Scientist: The target is immunity protein 8 of a polymorphic toxin system, or possibly one domain of it.
Target sequence: MKVYKGDRTIDGVVVTVNDEPLPQRLDVKALSDDGFEWSFEGPASAQLSLAILVDHLGDEEKALRLYEPFMEEVVANFSNEWVLTSDDIDEAIDALSEGTS
Starting minibinder: GKKEALKKLEKKFEKLIEEGYLKVVYNSEAIEIQYEDAVHIHVNFSEKKQLIKVVIRRGDDIERYEFKEGEEDKALEFVKEFLKEVQ

Here is the predicted structure of the unmutated complex.
Amino acid sequence: MKVYKGDRTIDGVVVTVNDEPLPQRLDVKALSDDGFEWSFEGPASAQLSLAILVDHLGDEEKALRLYEPFMEEVVANFSNEWVLTSDDIDEAIDALSEGTS
Amino acid sequence: GKKEALKKLEKKFEKLIEEGYLKVVYNSEAIEIQYEDAVHIHVNFSEKKQLIKVVIRRGDDIERYEFKEGEEDKALEFVKEFLKEVQ
Repeated sequence: MKVYKGDRTIDGVVVTVNDEPLPQRLDVKALSDDGFEWSFEGPASAQLSLAILVDHLGDEEKALRLYEPFMEEVVANFSNEWVLTSDDIDEAIDALSEGTS
Repeated sequence: GKKEALKKLEKKFEKLIEEGYLKVVYNSEAIEIQYEDAVHIHVNFSEKKQLIKVVIRRGDDIERYEFKEGEEDKALEFVKEFLKEVQ
């Protein structure tokens, strides 16, 4: 099980997976040059959404299909501090499949 | 669609670009408005819900407001009044 955490600090944002920095994965798709953001929709929030999904799923093609709705329904609704587990992500992905049809 | 809705919002919000104390950025997801490092405002459109969403972040405070599709003027006036209050 993986635990993703985010914290918006005075010196910037910190995003980890199991206490290690979460890679941005610009190699998969470069959505933002400004790192990660959340609590709203935007390129940096899309980048975070993609990075989380790529790390969780291990499937870049599936992550590329899901990151926009995942941003809209999950990442855009985060508080300044947030915690997301692998189980939380699975539940969110299941809900996205049911909500888009 | 979302792109067309964002274009309508961008046209309404373009007057804010002329305010030199604001940083205004248009992107594929939202209109981003920043007053110094203190206030961050994000205006976007939810195609699924057909809503204009306004998110205002001030430090630890995050406020969310919604306007119906077609209420671009109301959303703009709300943002303008908010910005007057923080100046």
Where is the site?

Colleague: It spans the target's stretch from Ser39 to Pro43, helical residues from Glu68 to Asn77, the loop from Phe78 to Asn80, and Arg8 on a strand. The binder meets it mainly with strands. All structures and outcomes here are model predictions, untested by experiment.

Scientist: Each variant is compared with the template, the best design so far. What does Val55Ala/Arg57Glu do?

Colleague: It ranks worse. In the template, Val55 rests against target Phe40, and Arg57 lies against the like-charged target Arg8. Glutamate might suit that charge, while alanine offers the ring less surface, but the variant cannot be placed reliably, so neither idea can be checked.

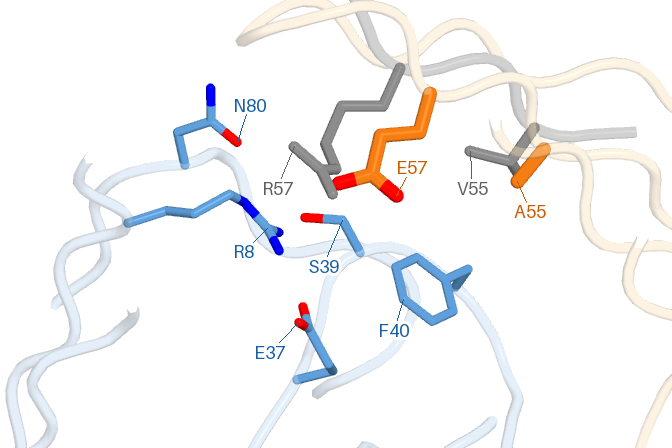
Val55Ala/Arg57Glu near target Arg8 and Phe40, with old side chains gray, new ones orange and target residues blue. Each close-up shows one of several predicted models, with close polar atoms joined by dashes; only those that persist from model to model count as bonds in the text.

Scientist: And Ala30Leu?

Colleague: Predicted binding is weaker. Ala30, on the second strand, only grazes target Glu41. With leucine the binder's placement is uncertain, leaving the cause unclear.

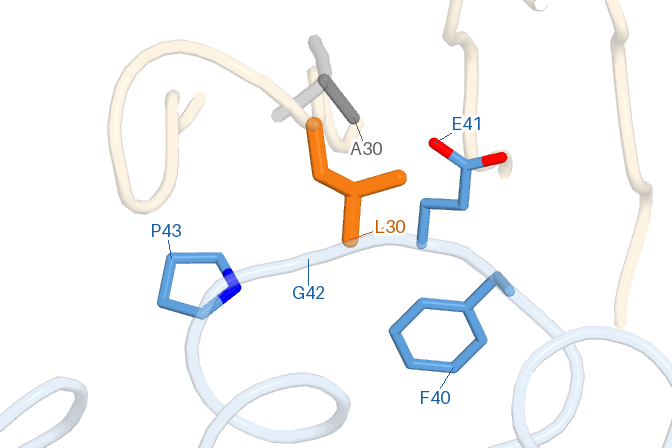
Ala30Leu overlaid on the template's pose, near target Phe40 and Glu41.

Scientist: What about Arg57Leu/Asp60Glu?

Colleague: It ranks about the same. Leu57 trades the like-charge contact with target Arg8 for a nonpolar one with Phe40. In the binder's loop, Glu60 gains a backbone hydrogen bond to target Asn80 as Gly59 loses one. Gains and losses may cancel, and the template stays.

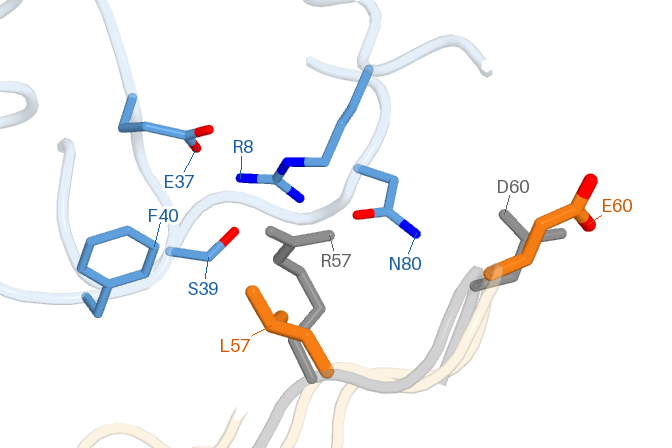
Arg57Leu/Asp60Glu near target Arg8, Phe40 and Asn80.

Scientist: How does Lys48Ala/Arg64Tyr fare?

Colleague: It is expected to be a weaker binder. Lys48 has no lasting target contact, whereas Arg64 hydrogen-bonds to the target backbone at Ser39, Ala76 and Phe78. Tyrosine could hardly reproduce that network, which makes it the likelier cause, though the mutations come together and the pose is unreliable.

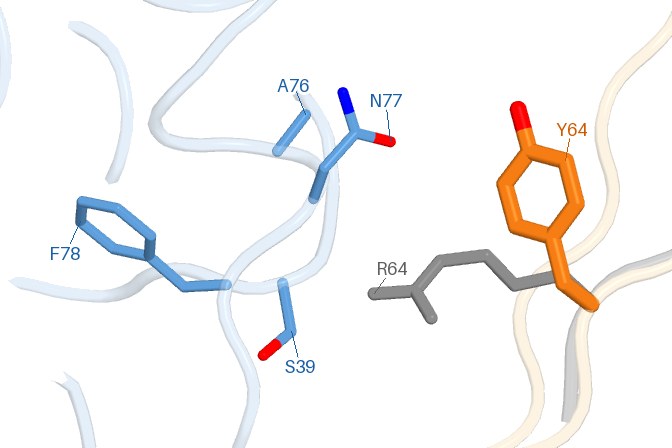
Arg64Tyr overlaid on the template's pose, near target Ser39, Ala76 and Phe78.

Scientist: And Asn44His/Gly59Tyr?

Colleague: Predicted binding is essentially unchanged, so neither is kept. His44 touches target Glu41 as asparagine does. Tyr59 retains the hydrogen bond to target Asn80, which uses the backbone and so need not depend on the side chain. Binder Ile62 also reaches Asn80, to no evident benefit.

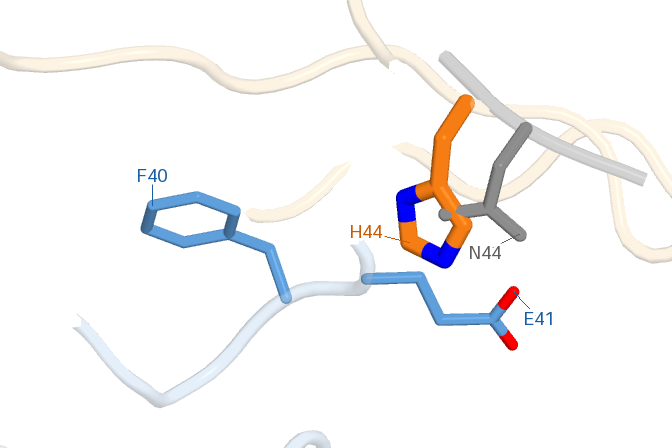
Asn44His beside target Phe40 and Glu41.

Scientist: What happens with Lys48Arg?

Colleague: It ranks far better and becomes the template. Where lysine makes no lasting contact, Arg48 reaches from its loop to lie against target Pro69 and form salt bridges with Glu72 and Glu73. The charge is the same, so arginine's broad, flat guanidinium group probably bridges the two acids better. Binder Ser46 also gains a hydrogen bond to Glu72, and Arg57 now touches target Phe40.

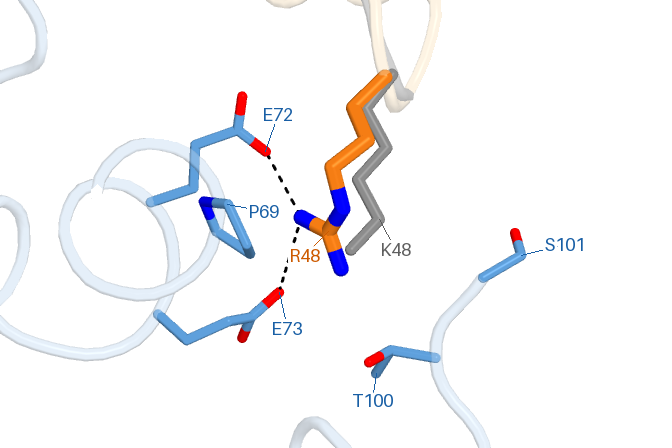
Lys48Arg near target Pro69, Glu72 and Glu73, with the old binder overlaid on the new pose.

Scientist: On that template, what does His42Tyr do?

Colleague: It is predicted to weaken binding. His42, on the third strand, sits against target Phe40. Tyrosine touches Pro43 as well, but the binder shifts. Its Lys2 gains a salt bridge to target Glu68, while Asn44 loses its hydrogen bond to the backbone of target Glu41. In this setting, the larger ring seems to displace the binder.

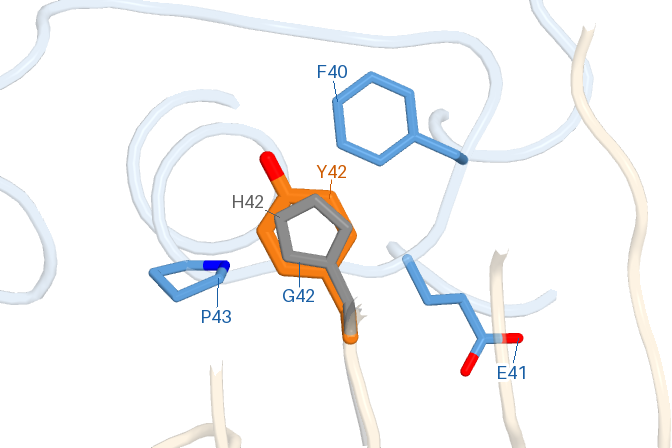
His42Tyr near target Phe40 and Pro43, with the old binder overlaid on the new pose.

Scientist: And Glu29Asp/Ile62His?

Colleague: This pair ranks worse. Asp29 gains contact with target Gly42 and Pro43. His62, on the fifth strand, keeps isoleucine's contact with target Ser79 and adds a hydrogen bond to Ser39. Binder Arg57 leaves target Phe40, but the contacts give no clear explanation.

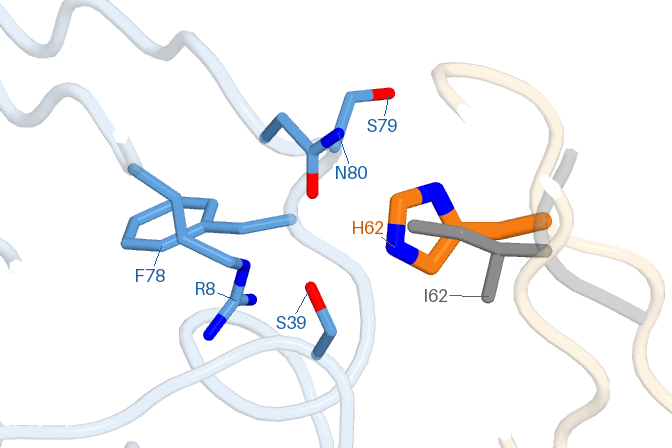
Ile62His near target Ser39 and Ser79.

Scientist: What about Ala30Leu/Asn44Ser?

Colleague: Predicted binding is much weaker. In the template, Ala30 skims target Pro43 and Asn44 hydrogen-bonds to the backbone of target Glu41. The variant has no dependable pose, so the loss cannot be traced to either mutation.

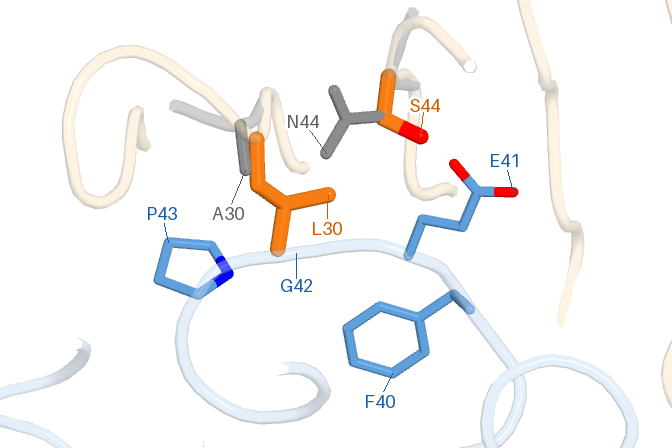
Ala30Leu/Asn44Ser overlaid on the template's pose, near target Phe40, Glu41 and Pro43.

Scientist: And Asn27Glu/His42Tyr?

Colleague: It ranks worse. Binder position 27 makes no lasting target contact with either side chain. Tyr42 again spans target Phe40 and Pro43, the binder shifts, and Asn44 lets go of target Glu41. The resemblance to His42Tyr alone points to the tyrosine.

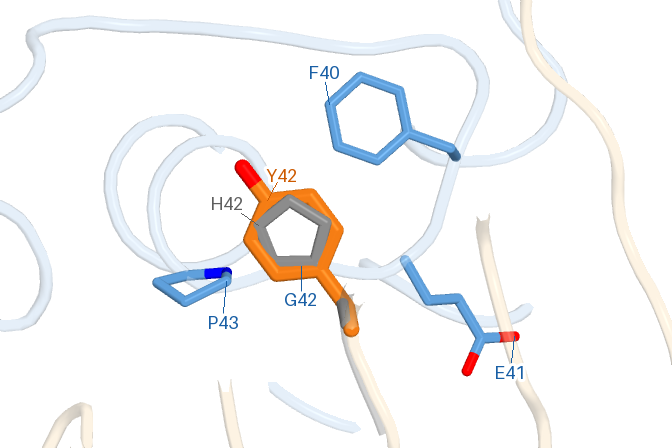
His42Tyr beside target Phe40 and Pro43, with the old binder overlaid on the new pose.

Scientist: What does Arg48Gly do?

Colleague: It is predicted to weaken binding greatly. Glycine loses the contact with target Pro69 and both salt bridges, merely brushing Glu72. Binder Ser46 loses its bond to Glu72 too, and Lys2 replaces Lys53 as the partner of target Glu41. This single mutation supports Arg48 as an anchor.

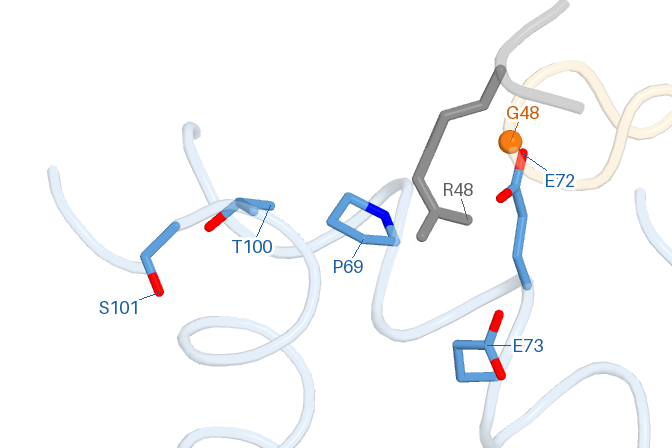
Arg48Gly near target Pro69, Glu72 and Glu73.

Scientist: How about His42Asn/Asn44Thr?

Colleague: It is expected to be a weaker binder. Asn42 still touches target Phe40 and takes over the hydrogen bond to the Glu41 backbone, which Thr44 lacks. However, binder Val55 and Arg57 lose Phe40, Ser46 loses target Glu72, and Glu29 approaches the like-charged Glu41. A looser fit around the ring may contribute.

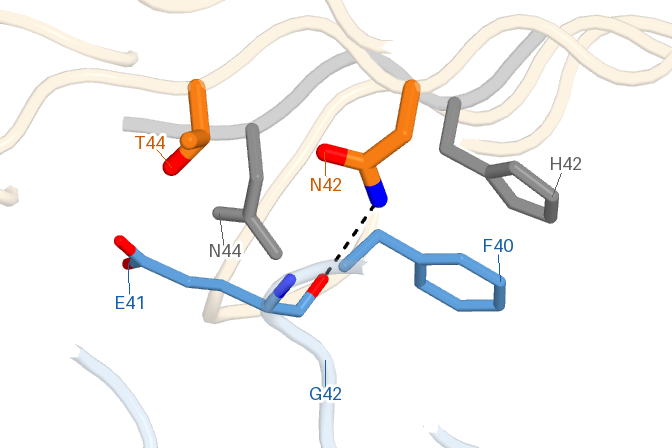
His42Asn/Asn44Thr near target Phe40 and Glu41.

Scientist: And Ile62His alone?

Colleague: That ranks worse. Histidine hydrogen-bonds to target Ser39 but gives up isoleucine's contact with Ser79, and binder Arg57 again leaves target Phe40. The new bond apparently does not make up for the fit of the branched, nonpolar side chain.

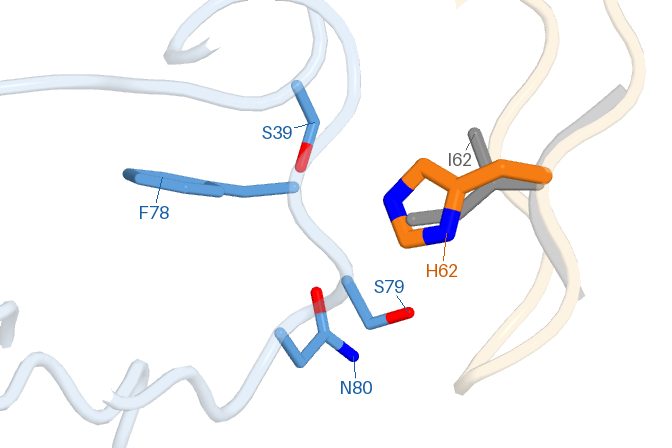
Ile62His between target Ser39 and Ser79.

Scientist: What happens with Ala30Leu/Phe78Val?

Colleague: Predicted binding is stronger, and this becomes the template. Where alanine skims target Pro43, Leu30 settles against Phe40, a good nonpolar match, although binder Arg57 loses that ring. The binder's own position 78, in its second helix, has no lasting target contact before or after. Since the earlier leucine variants rank worse, Val78 may help accommodate it, but the contacts do not show how.

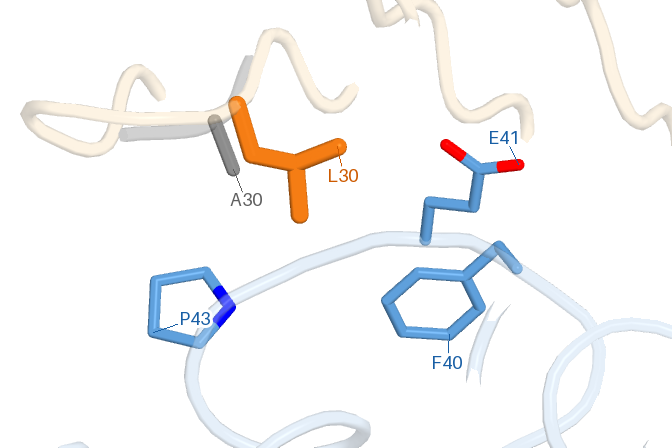
Ala30Leu near target Phe40, Glu41 and Pro43.

Scientist: From there, what about Tyr26Phe/Asn44Ser?

Colleague: It ranks better, and both mutations are carried forward. Binder position 26, on the first strand, has no lasting target contact either way. Ser44 gives up the hydrogen bond to the backbone of target Glu41 and hardly reaches that residue. The contacts do not explain the gain, though that bond is evidently dispensable here.

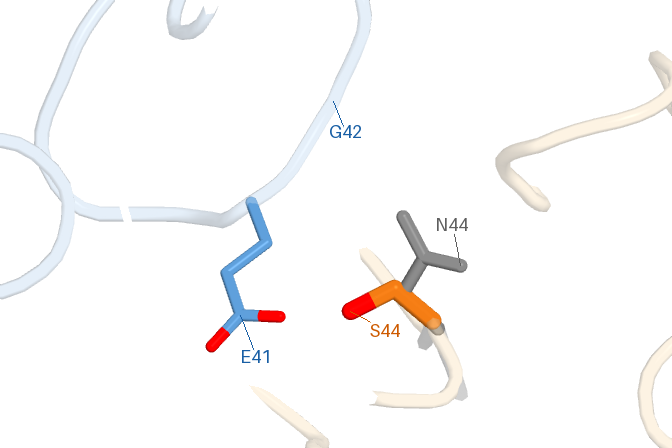
Asn44Ser beside target Glu41 and Gly42.

Scientist: And Leu30Ala?

Colleague: Predicted binding is far weaker. Alanine loses leucine's contact with target Phe40 and finds no other. This isolates Leu30 as important in the present template, probably because it covers the aromatic ring.

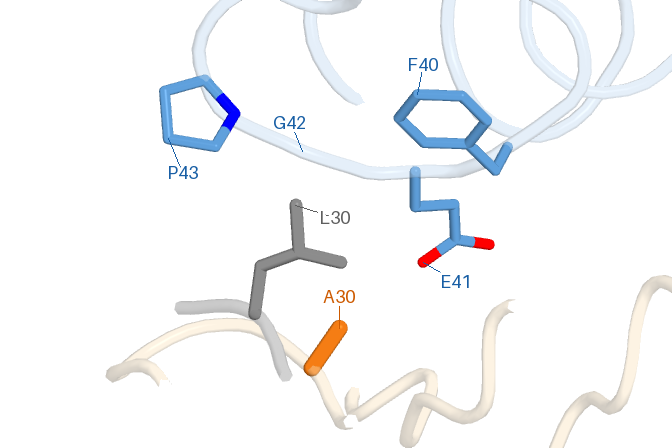
Leu30Ala near target Phe40 and Pro43.

Scientist: How does His42Tyr/Ile62His fare?

Colleague: It ranks far worse. Tyr42 moves from target Phe40 to Gly42 and Pro43, while His62 moves from target Ser79 to Phe40 and Ser39, bonding to the latter's backbone. The binder shifts, and although its Arg57 regains Phe40, Leu30 loses it. That separation plausibly accounts for part of the drop.

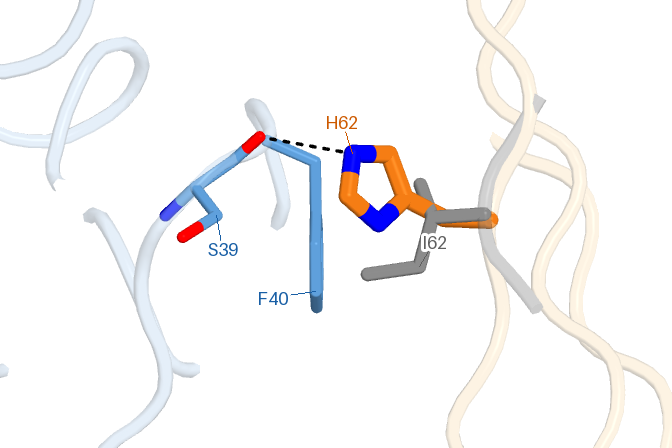
Ile62His near target Ser39 and Phe40, with the old binder overlaid on the new pose.

Scientist: And Val25Lys/His42Tyr?

Colleague: The ranking is about level, so the template stays. Binder position 25 makes no lasting target contact as valine or lysine. This time Tyr42 stays against target Phe40, like histidine, without shifting the binder. Tyrosine's cost therefore seems to depend on its surroundings, though Lys25 cannot be credited on this evidence.

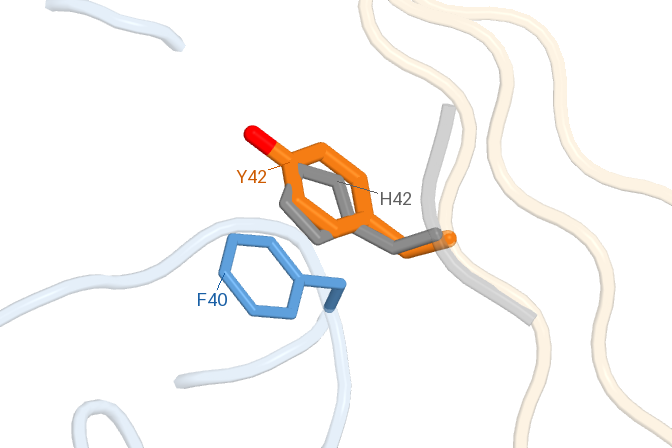
His42Tyr beside target Phe40.

Scientist: Which design is best overall?

Colleague: The one carrying Tyr26Phe/Ala30Leu/Asn44Ser/Lys48Arg/Phe78Val. It ranks far better than the start, and its interface is predicted with confidence.
Final sequence: GKKEALKKLEKKFEKLIEEGYLKVVFNSELIEIQYEDAVHIHVSFSERKQLIKVVIRRGDDIERYEFKEGEEDKALEVVKEFLKEVQ

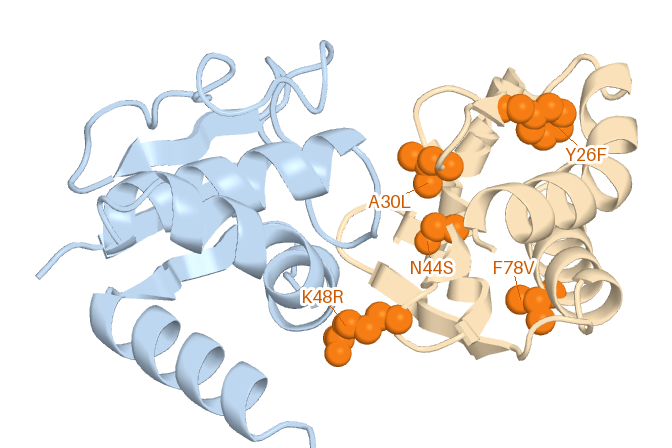
The final complex, with the target pale blue, the binder pale orange and side chains that differ from the start as orange spheres.

Scientist: So what does this target want from a binder?

Colleague: The predictions favor arginine at binder position 48, pairing with target Glu72 and Glu73, supported by Ser46 and Lys49. They also favor surrounding target Phe40 with binder Leu30, His42 and Val55, although leucine helps only in designs that also carry Val78. Nonpolar Ile62 suits target Ser79, and Arg64 seems worth keeping for its bonds to the target backbone, though it is never changed alone. Binder Lys53 pairs with target Glu41, and Gly59 and Asp60 hydrogen-bond to target Asn80.

The predictions argue against glycine at binder position 48, returning to alanine at 30, and histidine at 62. Tyrosine at 42 is at best neutral and often comes with a shifted pose. An extra hydrogen bond is not enough by itself: the favored designs hold both the target's acidic helix and its Phe40 ring.